Q: The target is the endospore appendages core domain-containing protein from Bacillus benzoevorans, with this sequence: MMIGGRNMGYCGCSTSLACCSPKKAVQDKVCIDWTISHTTGTDTIRVIYDTNVGNIIASGYFKFISAPLAADTVTLTFLNGAATVEEITAITAGEVKSFTVQNFDSVQITVPLASSTGVYIGEFCLTPRYKI

The starting design is a helical minibinder of 76 residues: SLREYYKAKLLELADSGDDEGFPIEARRAVMRGHEEAQEAGDLAATQFFVRLHKIYLAARNVEDARRALREFLEQN

Modelled complex:
């Protein structure tokens, strides 16, 4: 890890080490690996991000890596309180969905009831920004 | 039982009059109940929390959510 917040495109950080300007290999994203065990017959819902801080603005990606069958899908849902802010449905293994979403406090994955019994694997990465 | 514990908790939340806290606390209770029911292998309880989650998310405002949750819990 490197590396102090130095990037080549950041005028205040013009060193041989990138601080914030070149966003190559910089590890400022928060990434989690998610794994869901599902049994056909009822939806499986898992919270993968939850915060008490409101007014989040975040960019990132959702990566669905492996499913029991190629046709199995998951749904990604961003919530604020009880309200759905954004929803990306019918995501299949091998897909990466980028997002920029505002005003959410929770992110959930749903494996629909009809999906195959087995293990669903992926990655979720975001760079959150909070309003104070 | 697991269902009865969360049913009582959700009814208390619905009756509290806390419009600001209710959407978040109800969501968290339903999701906690769902996870616990699945870990226990209790299919009926798992389905109960899935139905609650869907009904609750279909509501368009706090008052509708409170009413829909109460009606569902009284029937089940």
């Amino acid at each position: 890890m490197m590396i102090g917040g130095r990037n080549m495109g950041y005028c205040g950080c013009s060193t041989s080490l990138a601080c914030c300007s070149p966003k190559k290999a910089v590890q400022d994203k928060v990434c989690i690996d998610w794994t869901i065990s599902h049994t056909t017959g009822t939806d499986t819902i898992r919270v993968i991000y939850d915060t008490n801080v409101g007014n989040i603005i975040a960019s990132g990606y959702f990566k669905f890596i492996s499913a029991p069958l190629a046709a199995d899908t998951v749904t990604l849902t961003f919530l604020n309180g009880a309200a759905t802010v954004e929803e990306i449905t019918a995501i299949t293994a091998g897909e990466v969905k980028s997002f920029t979403v505002q005003n959410f406090d929770s992110v959930q994955i749903t494996v629909p009831l009809a999906s195959s019994t087995g293990v669903y694997i992926g990655e979720f990465c975001l760079t959150p920004r909070y309003k104070i | 039982s697991l269902r009865e514990y969360y049913k009582a908790k959700l009814l208390e939340l619905a009756d509290s009059g806390d419009d600001e806290g209710f959407p978040i606390e109800a969501r968290r209770a339903v999701m906690r109940g769902h996870e616990e029911a699945q870990e226990a292998g209790d299919l009926a309880a798992t389905q109960f929390f899935v139905r609650l989650h869907k009904i609750y998310l279909a509501a368009r405002n706090v008052e509708d959510a409170r009413r829909a949750l109460r009606e569902f819990l009284e029937q089940n």

What is the site like?

A: It is mostly strands with adjoining loops. The target offers hydrophobic side chains at I45, V47 and L79, acidic ones at D43, D50 and D105, polar ones such as N52 and Q108, and a run of small residues from G81 to T84. All structures and binding effects here are computed predictions, plausible but unmeasured. The starting design has no reliable placement on the target.

Q: Is the candidate with H to Y at binder position 34 a stronger or weaker binder than the start?

A: Weaker, by prediction. Position 34 is in helix 2, and the binder finds no settled pose with either ring, so contacts cannot explain the loss.

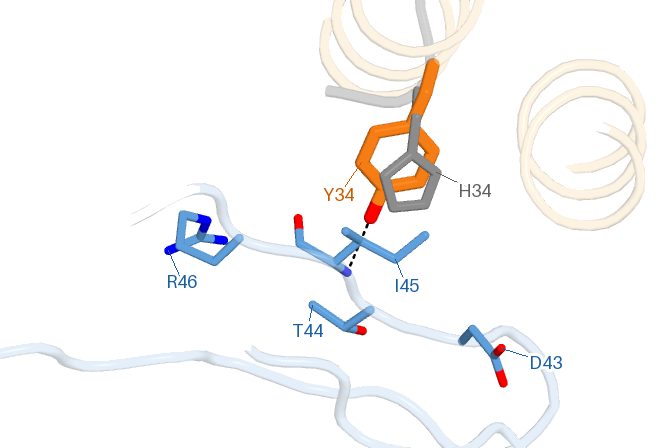
H to Y at position 34, with the old side chain gray, the new one orange, and target residues D43, T44, I45 and R46 blue. Only one of the repeated predictions is pictured each time, with dashes for its possible hydrogen bonds; the text counts only contacts that most of the models share.

Q: Would you keep or drop M to Y at position 31?

A: Drop it; predicted binding suffers. A flexible side chain in helix 2 becomes an aromatic one, and the binder's placement stays uncertain.

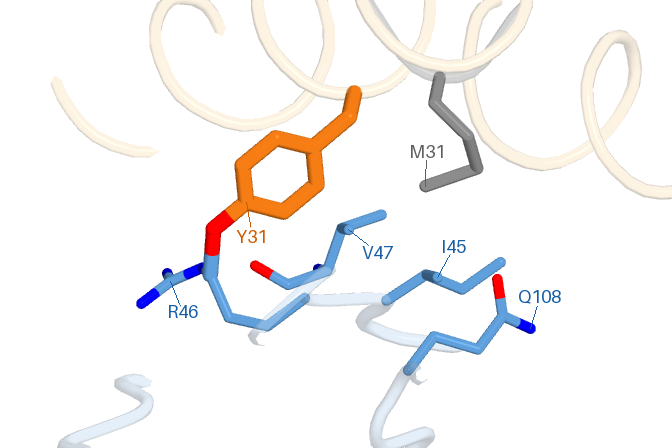
M to Y at position 31, with target I45, R46, V47 and Q108.

Q: How does R to N at position 27 change affinity?

A: It probably lowers it. The mutation removes a positive charge from helix 2, but there is no dependable pose in which to trace the effect.

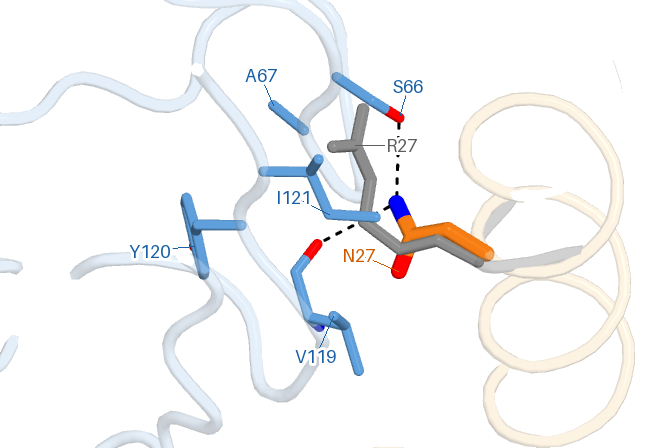
R to N at position 27, the old binder laid onto the new pose, with target S66, A67 and V119 to I121.

Q: How would V to P at position 50, with K to R at position 54, change the interaction?

A: It would likely weaken it. Both lie in helix 3. Proline tends to disrupt helices, which may matter, but the pose is unresolved and the two mutations come together.

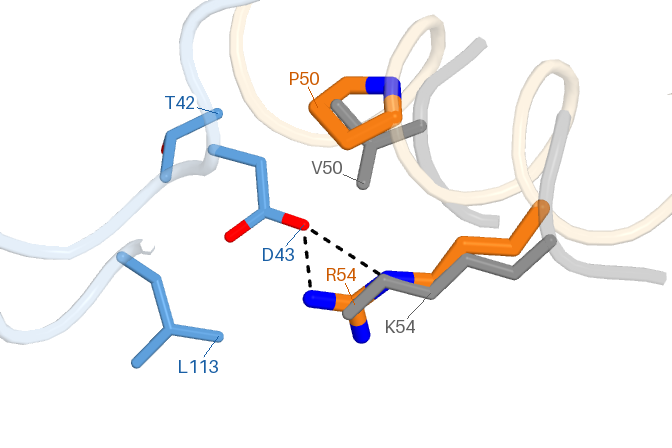
V to P at position 50 and K to R at position 54, with target T42, D43 and L113.

Q: If the binder carried L to V at position 43 and V to A at position 50, would binding get stronger?

A: No, it is expected to weaken. Both mutations trim hydrophobic side chains in helix 3, and no clear interface emerges to explain the result.

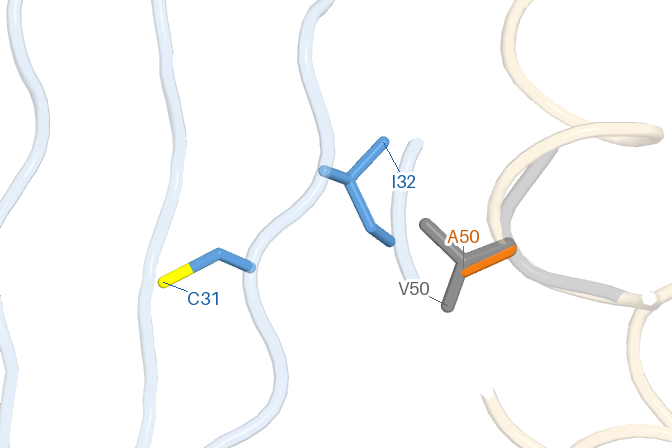
V to A at position 50, the old binder laid onto the new pose, with target C31 and I32.

Q: Is the candidate with Q to K at position 38 stronger or weaker?

A: Weaker, as modelled. Despite the target's acidic residues, this extra positive charge on helix 2 leaves the binder without a definite placement.

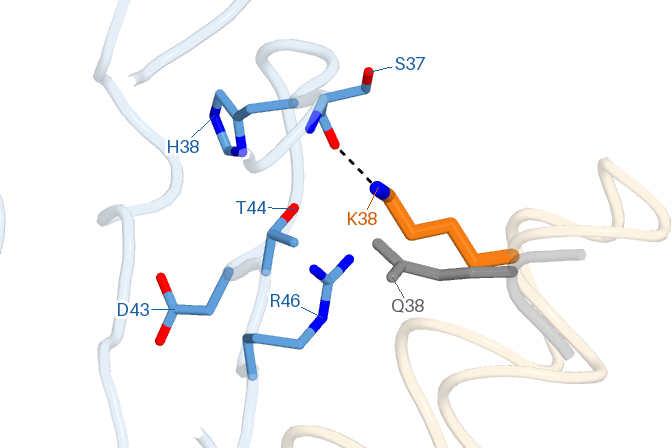
Q to K at position 38, with target S37, H38, D43, T44 and R46.

Q: Would you keep P to L at position 23 together with K to M at position 54?

A: Drop the pair; computed binding worsens. These hydrophobic replacements in helices 2 and 3 yield no trustworthy pose. The start remains the working design.

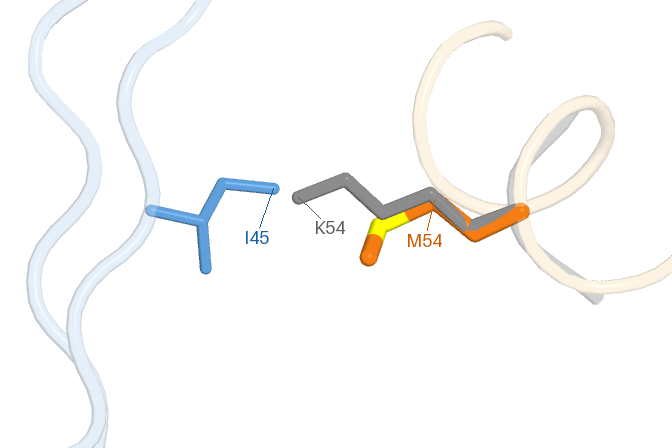
K to M at position 54, the old binder laid onto the new pose, with target I45.

Q: How do H to Y at position 34, H to N at position 53 and L to V at position 57 change affinity?

A: They probably raise it, and this becomes the working design. The binder now takes a defined pose. Its Y34 rests against target I45 and hydrogen bonds to that residue's backbone. In helix 3, N53 also touches I45 and hydrogen bonds to target Q108, while the backbone of V57 bonds to target T84. Since Y34 alone is unfavorable, the gain appears to need at least one of its companions.

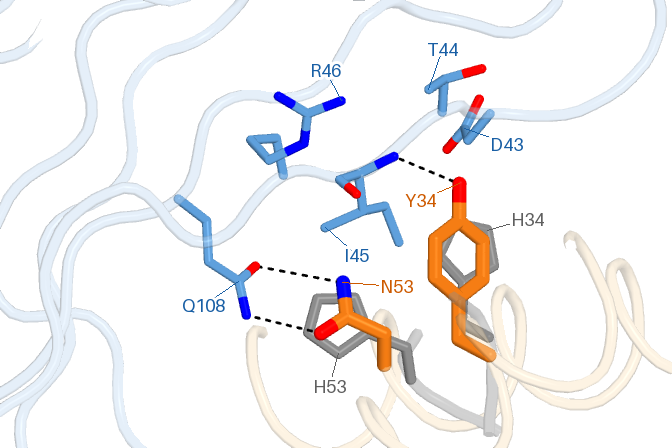
H to Y at position 34 and H to N at position 53, with target D43 to R46 and Q108.

Q: How would M to Y at position 31 change the interaction in this background?

A: It is predicted to strengthen it, so it is carried forward. Methionine lies against target I45 and V47. Tyrosine keeps both contacts, adds target R46 and hydrogen bonds to the backbone of V47. The same mutation hurts the starting design, which suggests that it pays only once the binder is seated beside this strand.

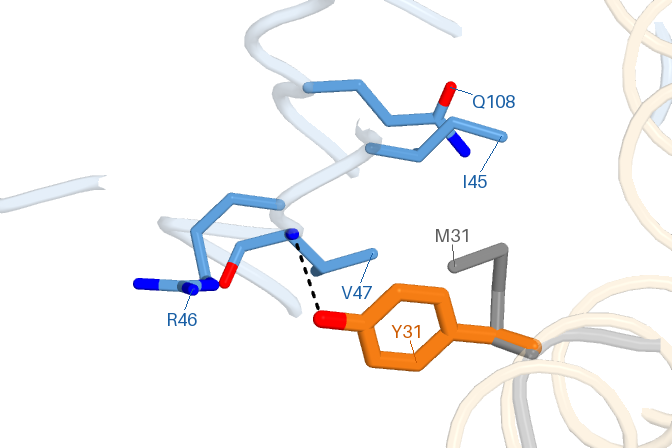
M to Y at position 31, with target I45, R46, V47 and Q108.

Q: If the binder carried P to T at position 23 and R to H at position 27, would binding get stronger?

A: No, predicted binding weakens sharply. In the working design, P23 in helix 2 touches target G81, while R27 forms salt bridges with target D50 and D105 and hydrogen bonds to the G81 backbone. The candidate loses its clear pose. Histidine, shorter and mostly neutral, probably cannot replace those bridges, though the threonine may contribute too.

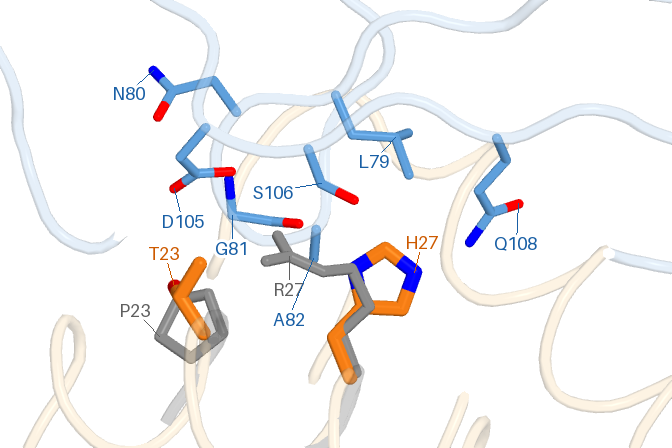
R to H at position 27 and P to T at position 23, laid onto the earlier pose, with target L79 to A82, D105, S106 and Q108.

Q: Take P to A at position 23, R to L at position 27 and Q to M at position 47. Stronger or weaker?

A: Far weaker in the prediction, with no reliable pose. Leucine cannot make the salt bridges of R27, and methionine is poorly suited to the hydrogen bond from Q47, in helix 3, to target T42. With P23 also gone, no single mutation can take the blame.

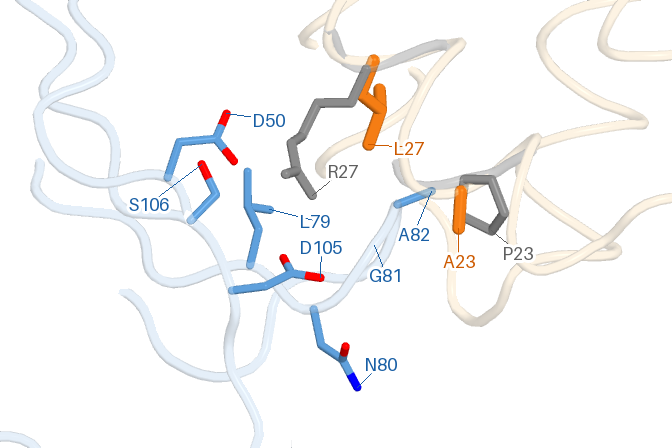
R to L at position 27 and P to A at position 23, laid onto the earlier pose, with target D50, L79 to A82, D105 and S106.

Q: Would you keep or drop K to R at position 54 on its own?

A: Either way; modelled binding hardly shifts. Both side chains form a salt bridge with target D43, so either positive group seems to serve. The working design retains lysine.

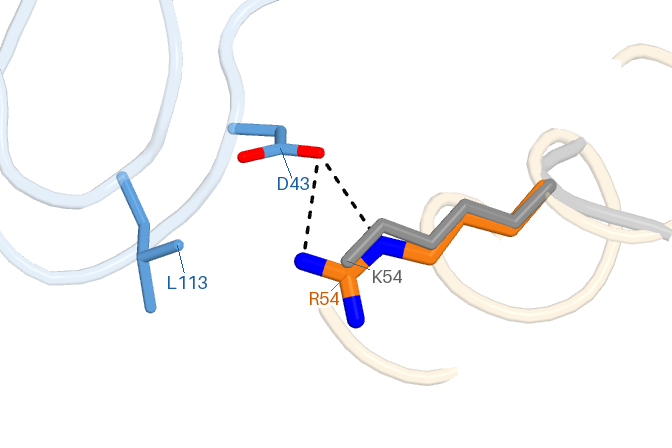
K to R at position 54, with target D43 and L113.

Q: How do Y to M at position 31 and V to L at position 57 change affinity?

A: They probably lower it greatly. Binder Y31 lies along target I45 to V47, and V57 meets target L79 and T84, but with both reverted the placement becomes uncertain. An earlier working design holds its pose with M31 and differs from this candidate only in having V57, so the larger leucine seems a poor fit.

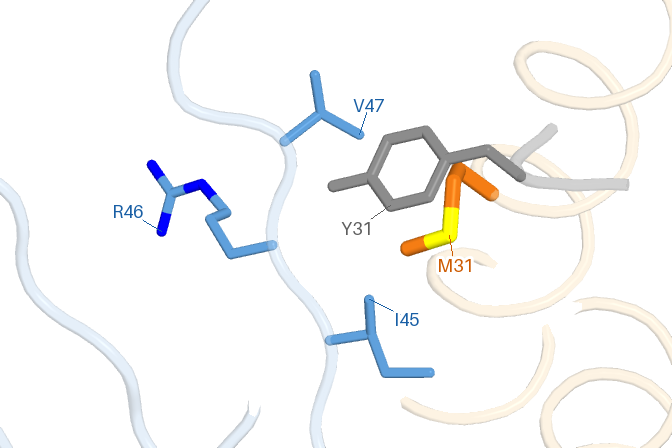
Y to M at position 31, with target I45, R46 and V47.

Q: How would Y to F at position 56 change the interaction?

A: It is expected to strengthen it, and F56 joins the working design. Either ring in helix 3 sits against target A82, and binder V57 actually loses its contact with target L79. Shedding the hydroxyl may suit the nonpolar alanine, but the contacts do not clearly explain the gain.

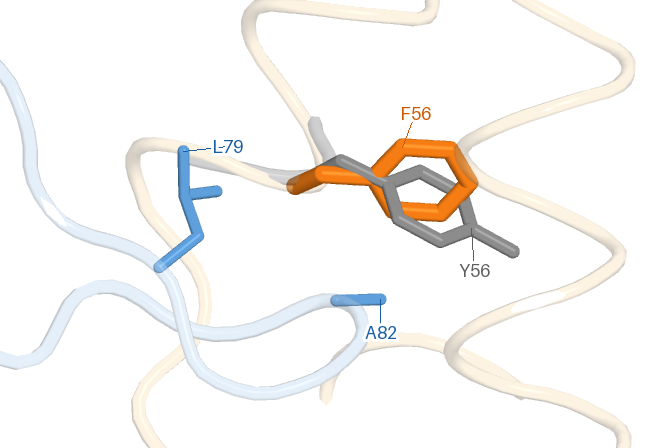
Y to F at position 56, with target L79 and A82.

Q: If the binder carried R to M at position 28, would binding get stronger?

A: No, it is predicted to weaken severely. R28 in helix 2 makes a salt bridge with target D50 and a hydrogen bond to target N52. Methionine is long but uncharged, and this one mutation unsettles the whole pose, suggesting that those polar contacts act as an anchor.

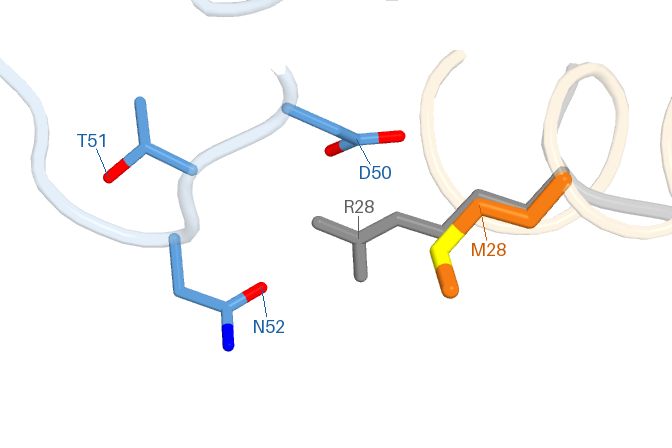
R to M at position 28, laid onto the earlier pose, with target D50, T51 and N52.

Q: Is the candidate with R to Q at position 60 and A to S at position 65 stronger or weaker?

A: Stronger, as computed, and both are kept. In helix 4, A65 only grazes target A82, whereas serine nestles against it and hydrogen bonds to its backbone. In the binder's loop, R60 brushes target A83, and glutamine just skims A83 and T84. Nearby, the backbone of binder F56 gains a hydrogen bond to target T84, and binder A59 settles against A83. Serine has the more obvious new contact, but neither mutation appears alone.

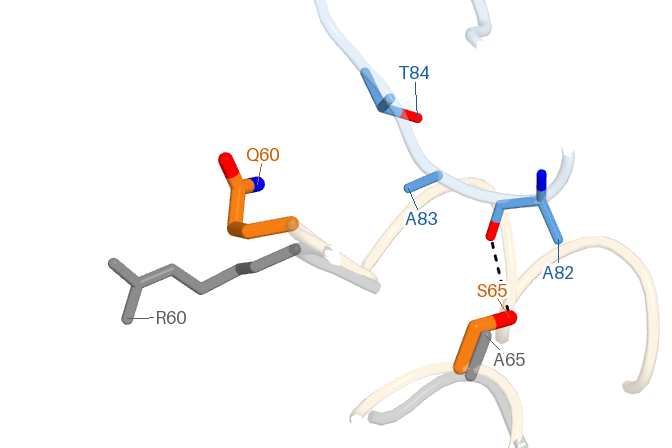
A to S at position 65 and R to Q at position 60, with target A82, A83 and T84.

Q: Would you keep R to S at position 28 with F to N at position 56?

A: Drop them; predicted binding suffers badly, and no firm pose remains. Serine lacks the charge and reach that R28 brings to target D50 and N52, while asparagine removes the ring beside target A82. Losing R28 could be enough, so the cost of N56 is unclear.

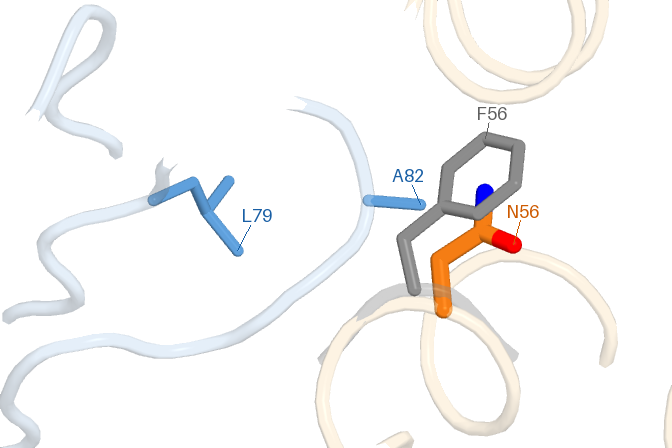
F to N at position 56, with target L79 and A82.

Q: Which design is best overall?

A: The one carrying Y31, Y34, N53, F56, V57, Q60 and S65. It is predicted to bind far better than the start, with a confidently modelled interface: SLREYYKAKLLELADSGDDEGFPIEARRAVYRGYEEAQEAGDLAATQFFVRLNKIFVAAQNVEDSRRALREFLEQN

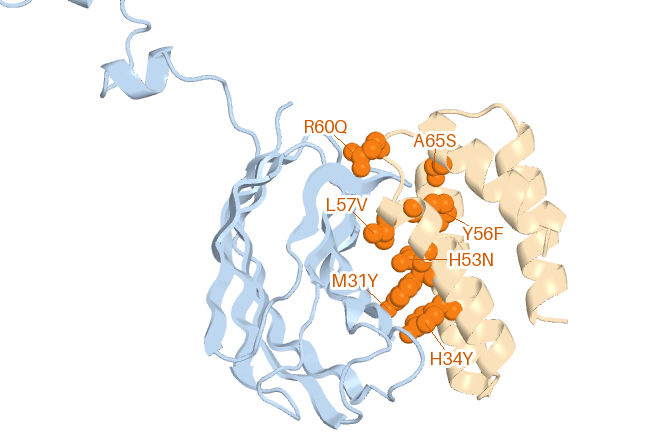
The final complex, with the target pale blue, the binder pale orange, and side chains that differ from the start as orange spheres.

Q: What does this target want from a binder?

A: The predictions favor arginines at binder positions 27 and 28, facing the acidic patch of target D50 and D105, and accept lysine or arginine at 54 opposite target D43. They favor tyrosines at 31 and 34, which cover the target strand from I45 to V47 and hydrogen bond to its backbone, in a design that also has N53 reaching target Q108 and a compact valine at 57.

Around target A82 to T84, they favor a close fit: phenylalanine at binder position 56, backbone hydrogen bonds from 56, 57 and 59, and a small hydrogen-bonding serine at 65, seen together with Q60.

They disfavor replacing R28, combinations that remove P23 and R27, and a return to leucine at 57. Context matters too, since neither tyrosine helps when added alone to the starting design.